Client: The target is an acyl-CoA thioester hydrolase from Actinomycetes: MAAQWSAPVRYVECDQQGVVFNGHFLTWADEASNVWWAAHGLAWDELVARGVEPVVKASSLEWSASARWGDTVTVDAETEKVGRTSVTVRFTVRVGERVCCLVRNTYVCAADGRSVPWPDDVRARLAEG

The starting minibinder is: MIRLQISPDKTATVSVSDRDGEEIERIDVTMNSDDYDEDRRLIFDAANEAGDVYADAIRREAS

Predicted complex (target, then binder):
């Protein structure tokens, strides 16, 4: 199951040529990540109730095409890998069929500033895809 | 192409490559784990700077 976030490009997100500032792709991936967590039933309050929080351990982004004012961006989030203490999620930012940016975030399960294993019920939900 | 890599040691590297795959710029950011919002701002700014560098490089290749 893919989680999806979508929004029109706003004028304030663009330079004077109408081209989106690259930093906003990070913001759009974060918006999609919130949708992805919620789709797994693991929004922030669910994780806090279990005494853990996800922390970004590593992130990689590859920008390959621009988005412009007037475009609508769509971000698809897909679980790529589930580990004992981590999960990697791939976000694909598109305008129509054109892939603009690929983002991979690796989250670690943290408690008290330390990496810990996902609680079993959380890990089971992450594995559902 | 612009690639961002965020490492577990709270460093981030933004690299800009031309169309031939040669690295033409590298921006290193050191983050503070105690200030999440500031870390996000630093990454946001570095991504924008990389975009400017890439756009300039593409214009030179087209001239």
């Amino acid at each position: 199951m893919a989680a999806q976030w979508s929004a029109p490009v706003r004028y304030v997100e663009c330079d004077q040529q109408g081209v989106v500032f690259n930093g906003h792709f990070l913001t759009w991936a974060d918006e999609a990540s919130n949708v992805w967590w919620a789709a797994h039933g693991l929004a922030w309050d669910e994780l806090v109730a279990r005494g853990v929080e996800p922390v970004v351990k590593a992130s990689s982004l590859e920008w390959s095409a621009s988005a412009r004012w007037g475009d609508t961006v769509t971000v698809d989030a897909e679980t790529e890998k589930v580990g004992r203490t981590s999960v990697t999620v791939r976000f694909t930012v598109r305008v129509g069929e054109r892939v603009c940016c690929l983002v991979r975030n690796t989250y670690v399960c943290a408690a008290d500033g330390r990496s810990v294993p996902w609680p079993d019920d959380v890990r089971a939900r992450l594995a559902e895809g | 192409m612009i690639r961002l890599q965020i490492s577990p040691d709270k460093t981030a590297t933004v690299s800009v490559s031309d169309r031939d795959g040669e690295e033409i710029e590298r921006i290193d950011v050191t983050m503070n784990s105690d200030d999440y919002d500031e870390d996000r701002r630093l990454i946001f700014d570095a991504a924008n700077e990389a975009g400017d560098v890439y756009a300039d490089a593409i214009r030179r290749e087209a001239s």

Consultant: Nothing here is measured; every structure and outcome comes from a computational prediction.

Client: Arg3→Asn/Phe44→Tyr in the binder: keep or toss, going by predicted binding?

Consultant: Toss; predicted binding worsens. The replacements remove a positive charge from the binder's first strand and add a hydroxyl to a ring on its helix. Neither the start nor this mutant has a reliable placement on the target, so contacts cannot explain the drop. The start remains the working design.

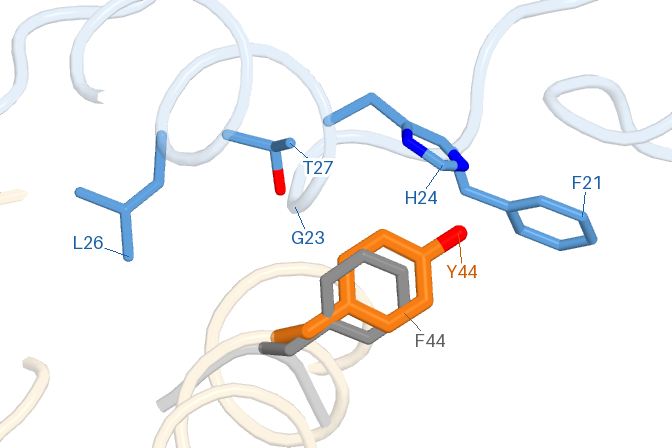
Phe44→Tyr near target Phe21, Gly23 and His24, with the old side chain in gray, the new in orange and target residues in blue. These views use one predicted model apiece and draw its polar contacts as dashes; a bond that most other predictions lack is treated as absent in the text.

Client: How should Arg40→Tyr/Phe44→Met rank against the working design?

Consultant: Below it, by prediction. On the binder's helix, a charged side chain becomes aromatic and an aromatic one becomes flexible. The docking is still uncertain, so I cannot blame either.

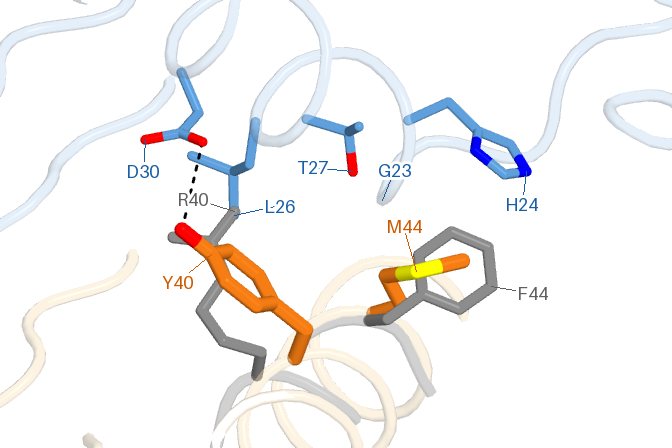
Arg40→Tyr/Phe44→Met near target Gly23, His24, Leu26 and Asp30.

Client: Is predicted binding diminished in the Arg3→Trp/Tyr36→Trp mutant?

Consultant: Yes, diminished. Tryptophan offers a broad surface to bury, but adding one to the binder's first strand and another to its helix yields no dependable interface to interpret.

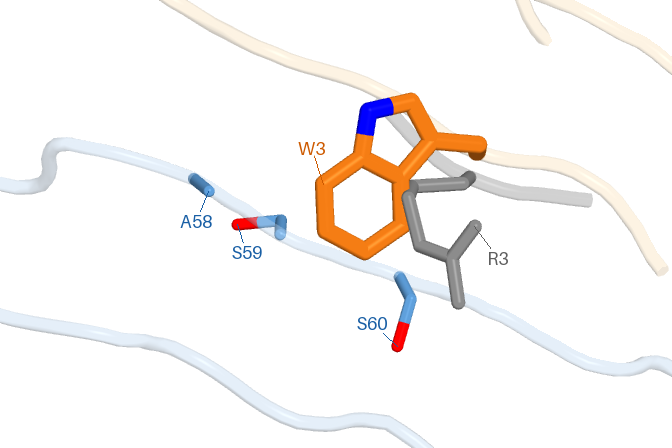
Arg3→Trp, with the old binder superimposed, near target Ala58, Ser59 and Ser60.

Client: Is Leu4→Ile/Phe44→Met predicted to improve on the working design?

Consultant: No, it is a step backward. Both binder positions stay hydrophobic while changing shape. The binder still has no settled position on the target, which leaves the reason open.

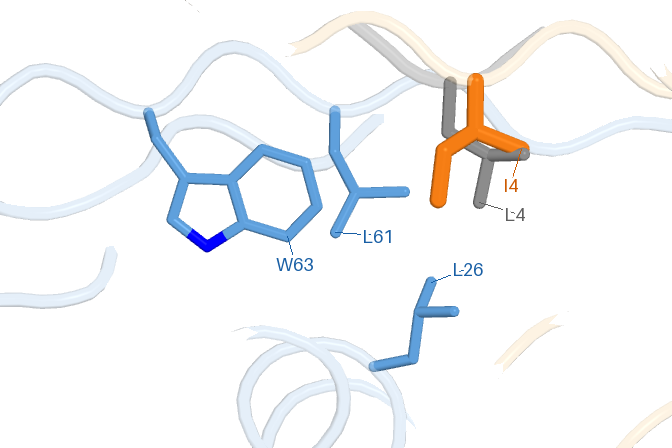
Leu4→Ile near target Leu26, Leu61 and Trp63.

Client: What happens to modelled binding if we go with Leu4→Asn/Asn48→Ser?

Consultant: It gets weaker. The binder's first strand loses a hydrophobic side chain, and a polar one on its helix shortens. Again there are no trustworthy contacts to compare, and we stay with the starting sequence.

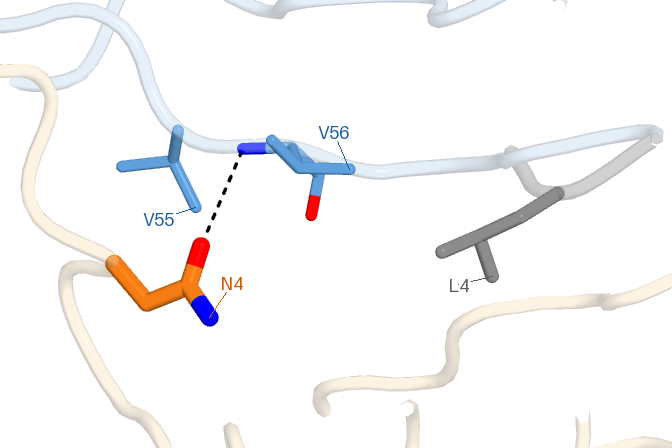
Leu4→Asn, with the old binder superimposed, near target Val55 and Val56.

Client: Does Ile2→Met/Ser7→Asn/Tyr54→Phe weaken or strengthen the predicted association?

Consultant: It strengthens it greatly, and this becomes the working design. The binder now docks convincingly, its first strand pairing with a target strand. Binder Met2 lies against target Asn22 and Trp63, and makes a backbone hydrogen bond with the latter. Binder Phe54 rests on target Trp63, Ser64 and Ala65, while binder Asn7 only grazes target Lys57.

A flexible methionine and a ring without a hydroxyl may both suit the surface around that tryptophan, but the three replacements arrive together, so none can take the credit alone.

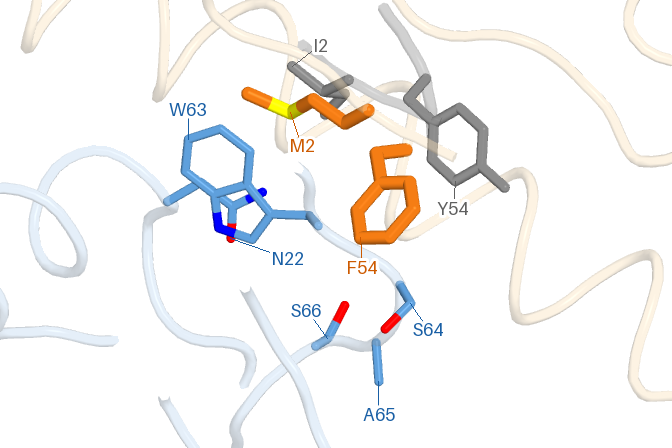
Ile2→Met and Tyr54→Phe near target Asn22, Trp63, Ser64 and Ala65.

Client: Leu4→Ile/Asn7→Ser: do the predictions say keep or toss?

Consultant: Toss; predicted binding worsens sharply, and the docking becomes unreliable. In the working design, binder Leu4 nestles against target Leu26, Leu61 and Trp63, with a backbone hydrogen bond to Leu61. Isoleucine branches closer to the backbone and may fit that hydrophobic patch poorly. Binder Asn7 makes little contact, but its return to serine could also matter.

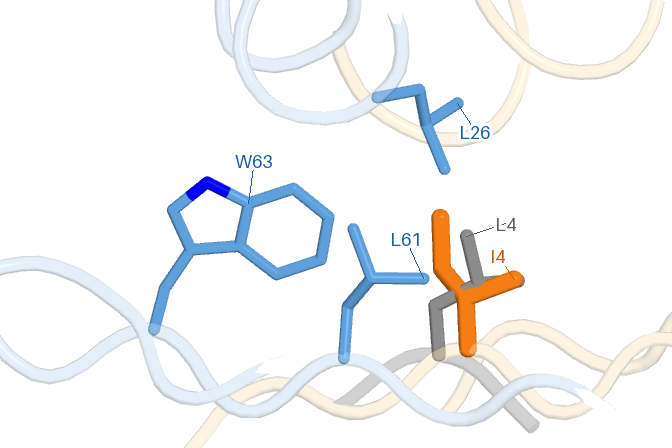
Leu4→Ile beside target Leu26, Leu61 and Trp63.

Client: Where should Leu4→Asn/Asn48→Asp/Ala55→Asn rank against the working design?

Consultant: Far below it in the predictions, with no clear placement. Binder Leu4 gives way to a polar group at a hydrophobic patch. Binder Asn48 normally touches target Phe21 and hydrogen-bonds to the backbone of target Asn22 and Gly23; aspartate lacks its donor group and adds a charge. Either loss could plausibly hurt. Binder Ala55 only brushes target Val19 and Ser66, so its part is unclear.

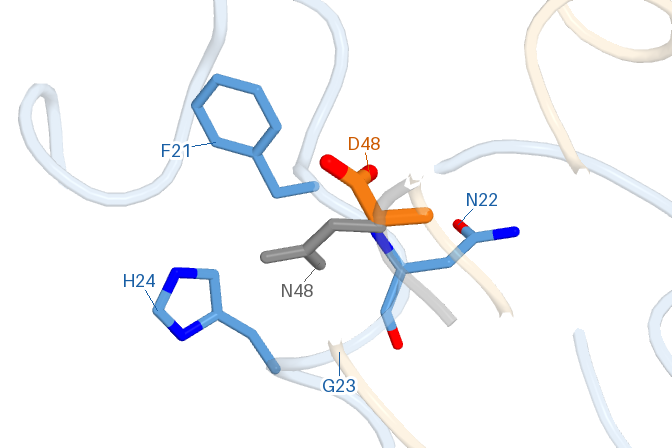
Asn48→Asp, superimposed on the working design, near target Phe21, Asn22 and Gly23.

Client: Does Asn48→Leu/Phe54→Glu diminish predicted binding?

Consultant: Yes, severely, and the binder loses its defined position. Leucine cannot make the side-chain hydrogen bonds of binder Asn48, so, like aspartate, it may leave the target backbone without a partner. Glutamate puts a charge where binder Phe54 covers target Trp63 and Ala65, which is probably unfavorable too.

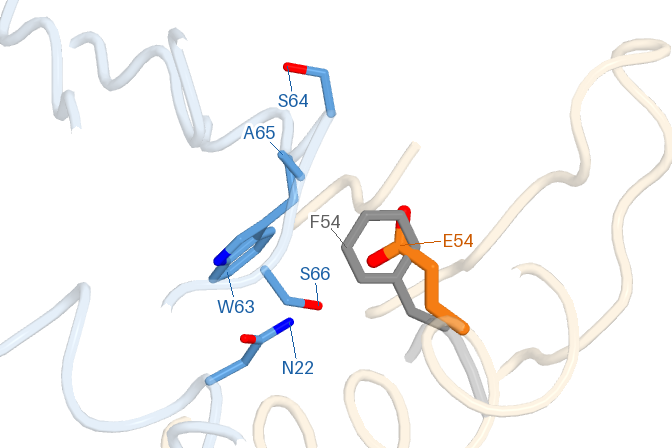
Phe54→Glu, superimposed on the working design, near target Trp63, Ser64 and Ala65.

Client: Would Arg3→Ile/Leu4→Ala be a predicted improvement?

Consultant: No, a large step backward, although it still docks. Binder Arg3 forms a salt bridge with target Glu62, whereas isoleucine only skims that residue and its neighbors. Binder Ala4 keeps the backbone hydrogen bond to target Leu61 and still touches Leu61 and Trp63, but no longer reaches target Leu26.

Binder Ile43 and Ala47 gain contacts with target Leu26 and Trp63, respectively, apparently without making up the loss. That suggests strand pairing needs support from well-matched side chains.

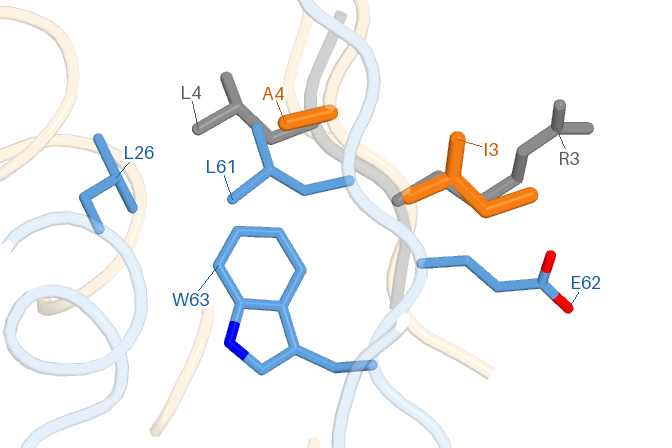
Arg3→Ile/Leu4→Ala beside target Leu26, Leu61, Glu62 and Trp63.

Client: What does Pro8→Leu/Arg40→Asn do to expected binding?

Consultant: It gets much weaker, and the placement turns uncertain. Binder Pro8, in the loop after the first strand, sits against target Lys57 and Ala58, and leucine may loosen that turn. Binder Arg40 forms a salt bridge with Asp30 on a target helix, which the shorter, neutral asparagine cannot reproduce. Either could account for the drop.

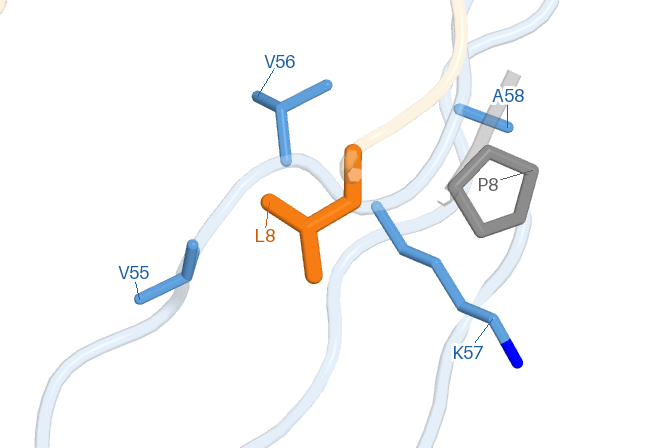
Pro8→Leu near target Val56, Lys57 and Ala58.

Client: Does Met2→Leu/Pro8→Asp/Phe44→Tyr strengthen or weaken the modelled association?

Consultant: It weakens it greatly, leaving no credible docking. Leucine may not follow the path of binder Met2 between target Asn22 and Trp63. Aspartate, like leucine before it, removes the rigid ring of binder Pro8. Binder Phe44 lies against target Gly23 and His24, where an added hydroxyl might be crowded. These effects cannot be separated.

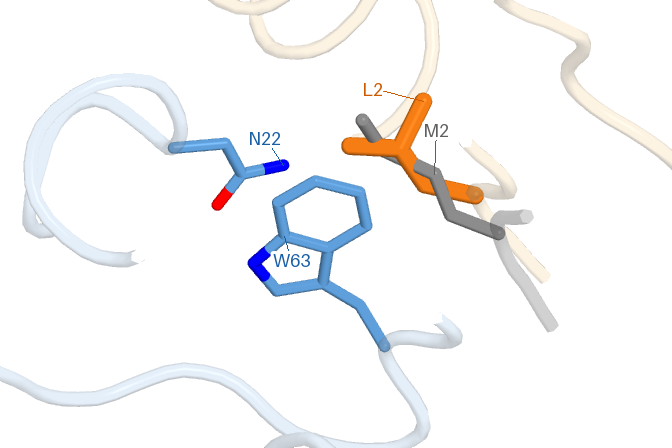
Met2→Leu beside target Asn22 and Trp63.

Client: Asp52→Met/Ile58→Leu: keep or toss, on predicted binding?

Consultant: Keep; predicted binding improves, and this is the new working design. Both sit on the binder's helix. Binder Asp52 lies close to target Asp15, one negative charge near another, while methionine is neutral and makes no lasting target contact. At binder position 58, leucine touches target Ala65 just as isoleucine does.

Relief of repulsion is a reasonable inference, though leucine's greater preference for helices might also help, and neither replacement appears alone.

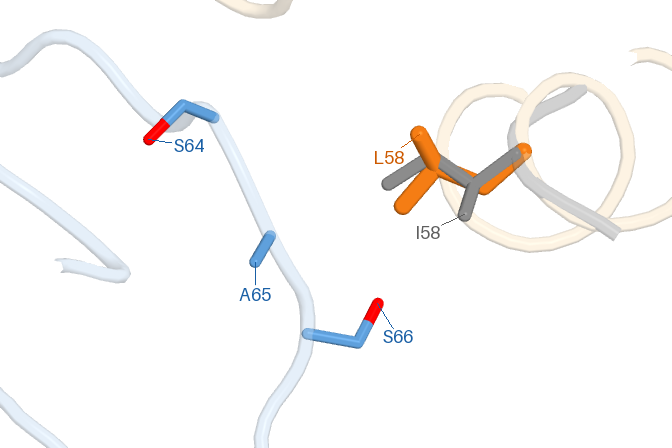
Ile58→Leu near target Ser64, Ala65 and Ser66.

Client: How should Leu4→Phe/Leu58→Val rank against this working design?

Consultant: Far below it, by prediction, with the docking in doubt again. Phenylalanine may be too bulky for the space binder Leu4 fills among target Leu26, Leu61 and Trp63. Valine is shorter than binder Leu58 and less suited to a helix, so it may meet target Ala65 less well. Smaller, larger, polar and differently branched side chains at position 4 all accompany losses, though always alongside other replacements.

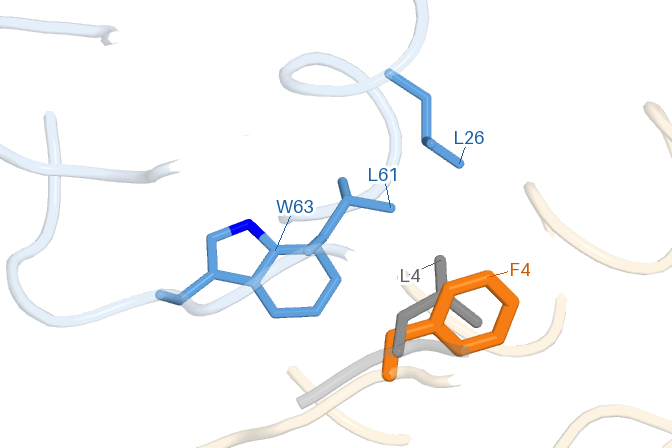
Leu4→Phe beside target Leu26, Leu61 and Trp63.

Client: Is predicted binding diminished with Ile24→Val/Glu25→Phe?

Consultant: No, it is about the same. Both positions are on the binder's third strand and make no sustained contact with the target, before or after. The new ring presumably has no target surface to cover. The working design stays.

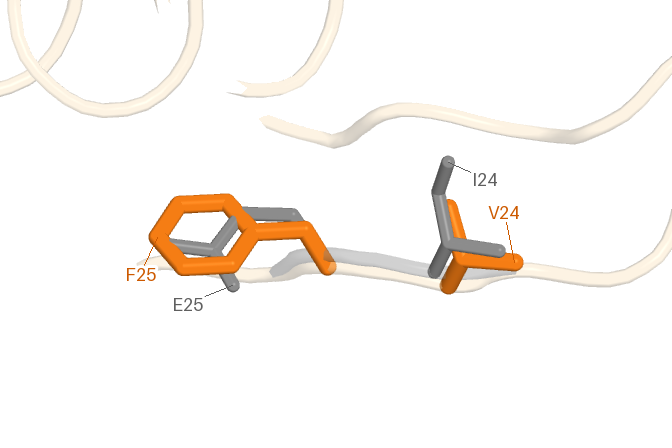
Ile24→Val/Glu25→Phe, with no target residue close enough to show.

Client: Is Glu22→Arg/Asp37→Ala predicted to be an improvement?

Consultant: No, it is roughly equal, so it is not carried forward. The binder becomes more positive, but neither loop position 22 nor helix position 37 engages the target steadily in either version. Removing negative charge seems to bring little without a nearby target charge to respond to it.

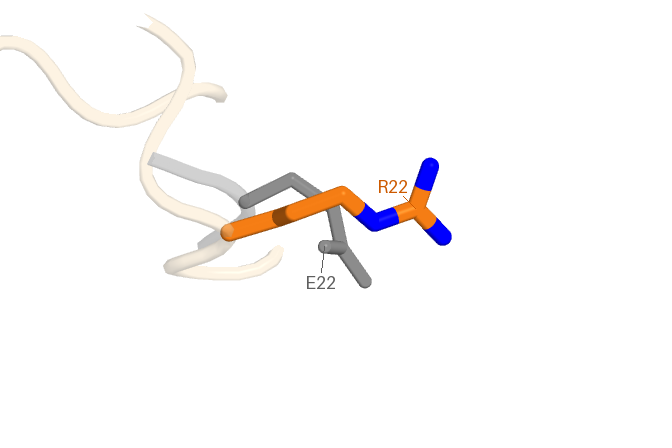
Glu22→Arg, with no target residue close enough to show.

Client: Which design is best overall?

Consultant: The one carrying Ile2→Met/Ser7→Asn/Asp52→Met/Tyr54→Phe/Ile58→Leu. It is predicted to bind far better than the start, with a well-defined interface.

Its sequence is: MMRLQINPDKTATVSVSDRDGEEIERIDVTMNSDDYDEDRRLIFDAANEAGMVFADALRREAS

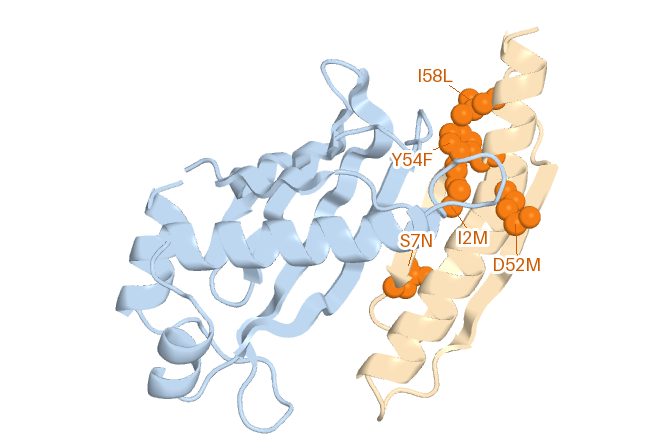
The whole complex, with the target in pale blue, the binder in pale orange and side chains that differ from the start as orange spheres.

Client: What does this target want from a binder?

Consultant: The predictions favor a strand that pairs with the target's own, with backbone hydrogen bonds from binder Met2, Leu4 and Ile6 to target Trp63, Leu61 and Ser59, respectively. Along it, they favor flexible methionine at position 2, arginine at 3 to meet target Glu62, leucine at 4 to fill the hydrophobic patch, and proline at 8 to begin the loop.

On the binder's helix, they favor Arg40 opposite target Asp30, Phe44 against target Gly23 and His24, and Asn48 as a donor to the target backbone. Hydrophobic Phe54 and Leu58 cover the target's stretch from Trp63 to Ala65, and binder Arg59 hydrogen-bonds to target Gln17.

Because the replacements come in groups, each preference is an inference. The predictions argue against reshaping binder Leu4, giving up either salt bridge, putting a charge at binder position 48 or 54, or leaving an acidic side chain near target Asp15.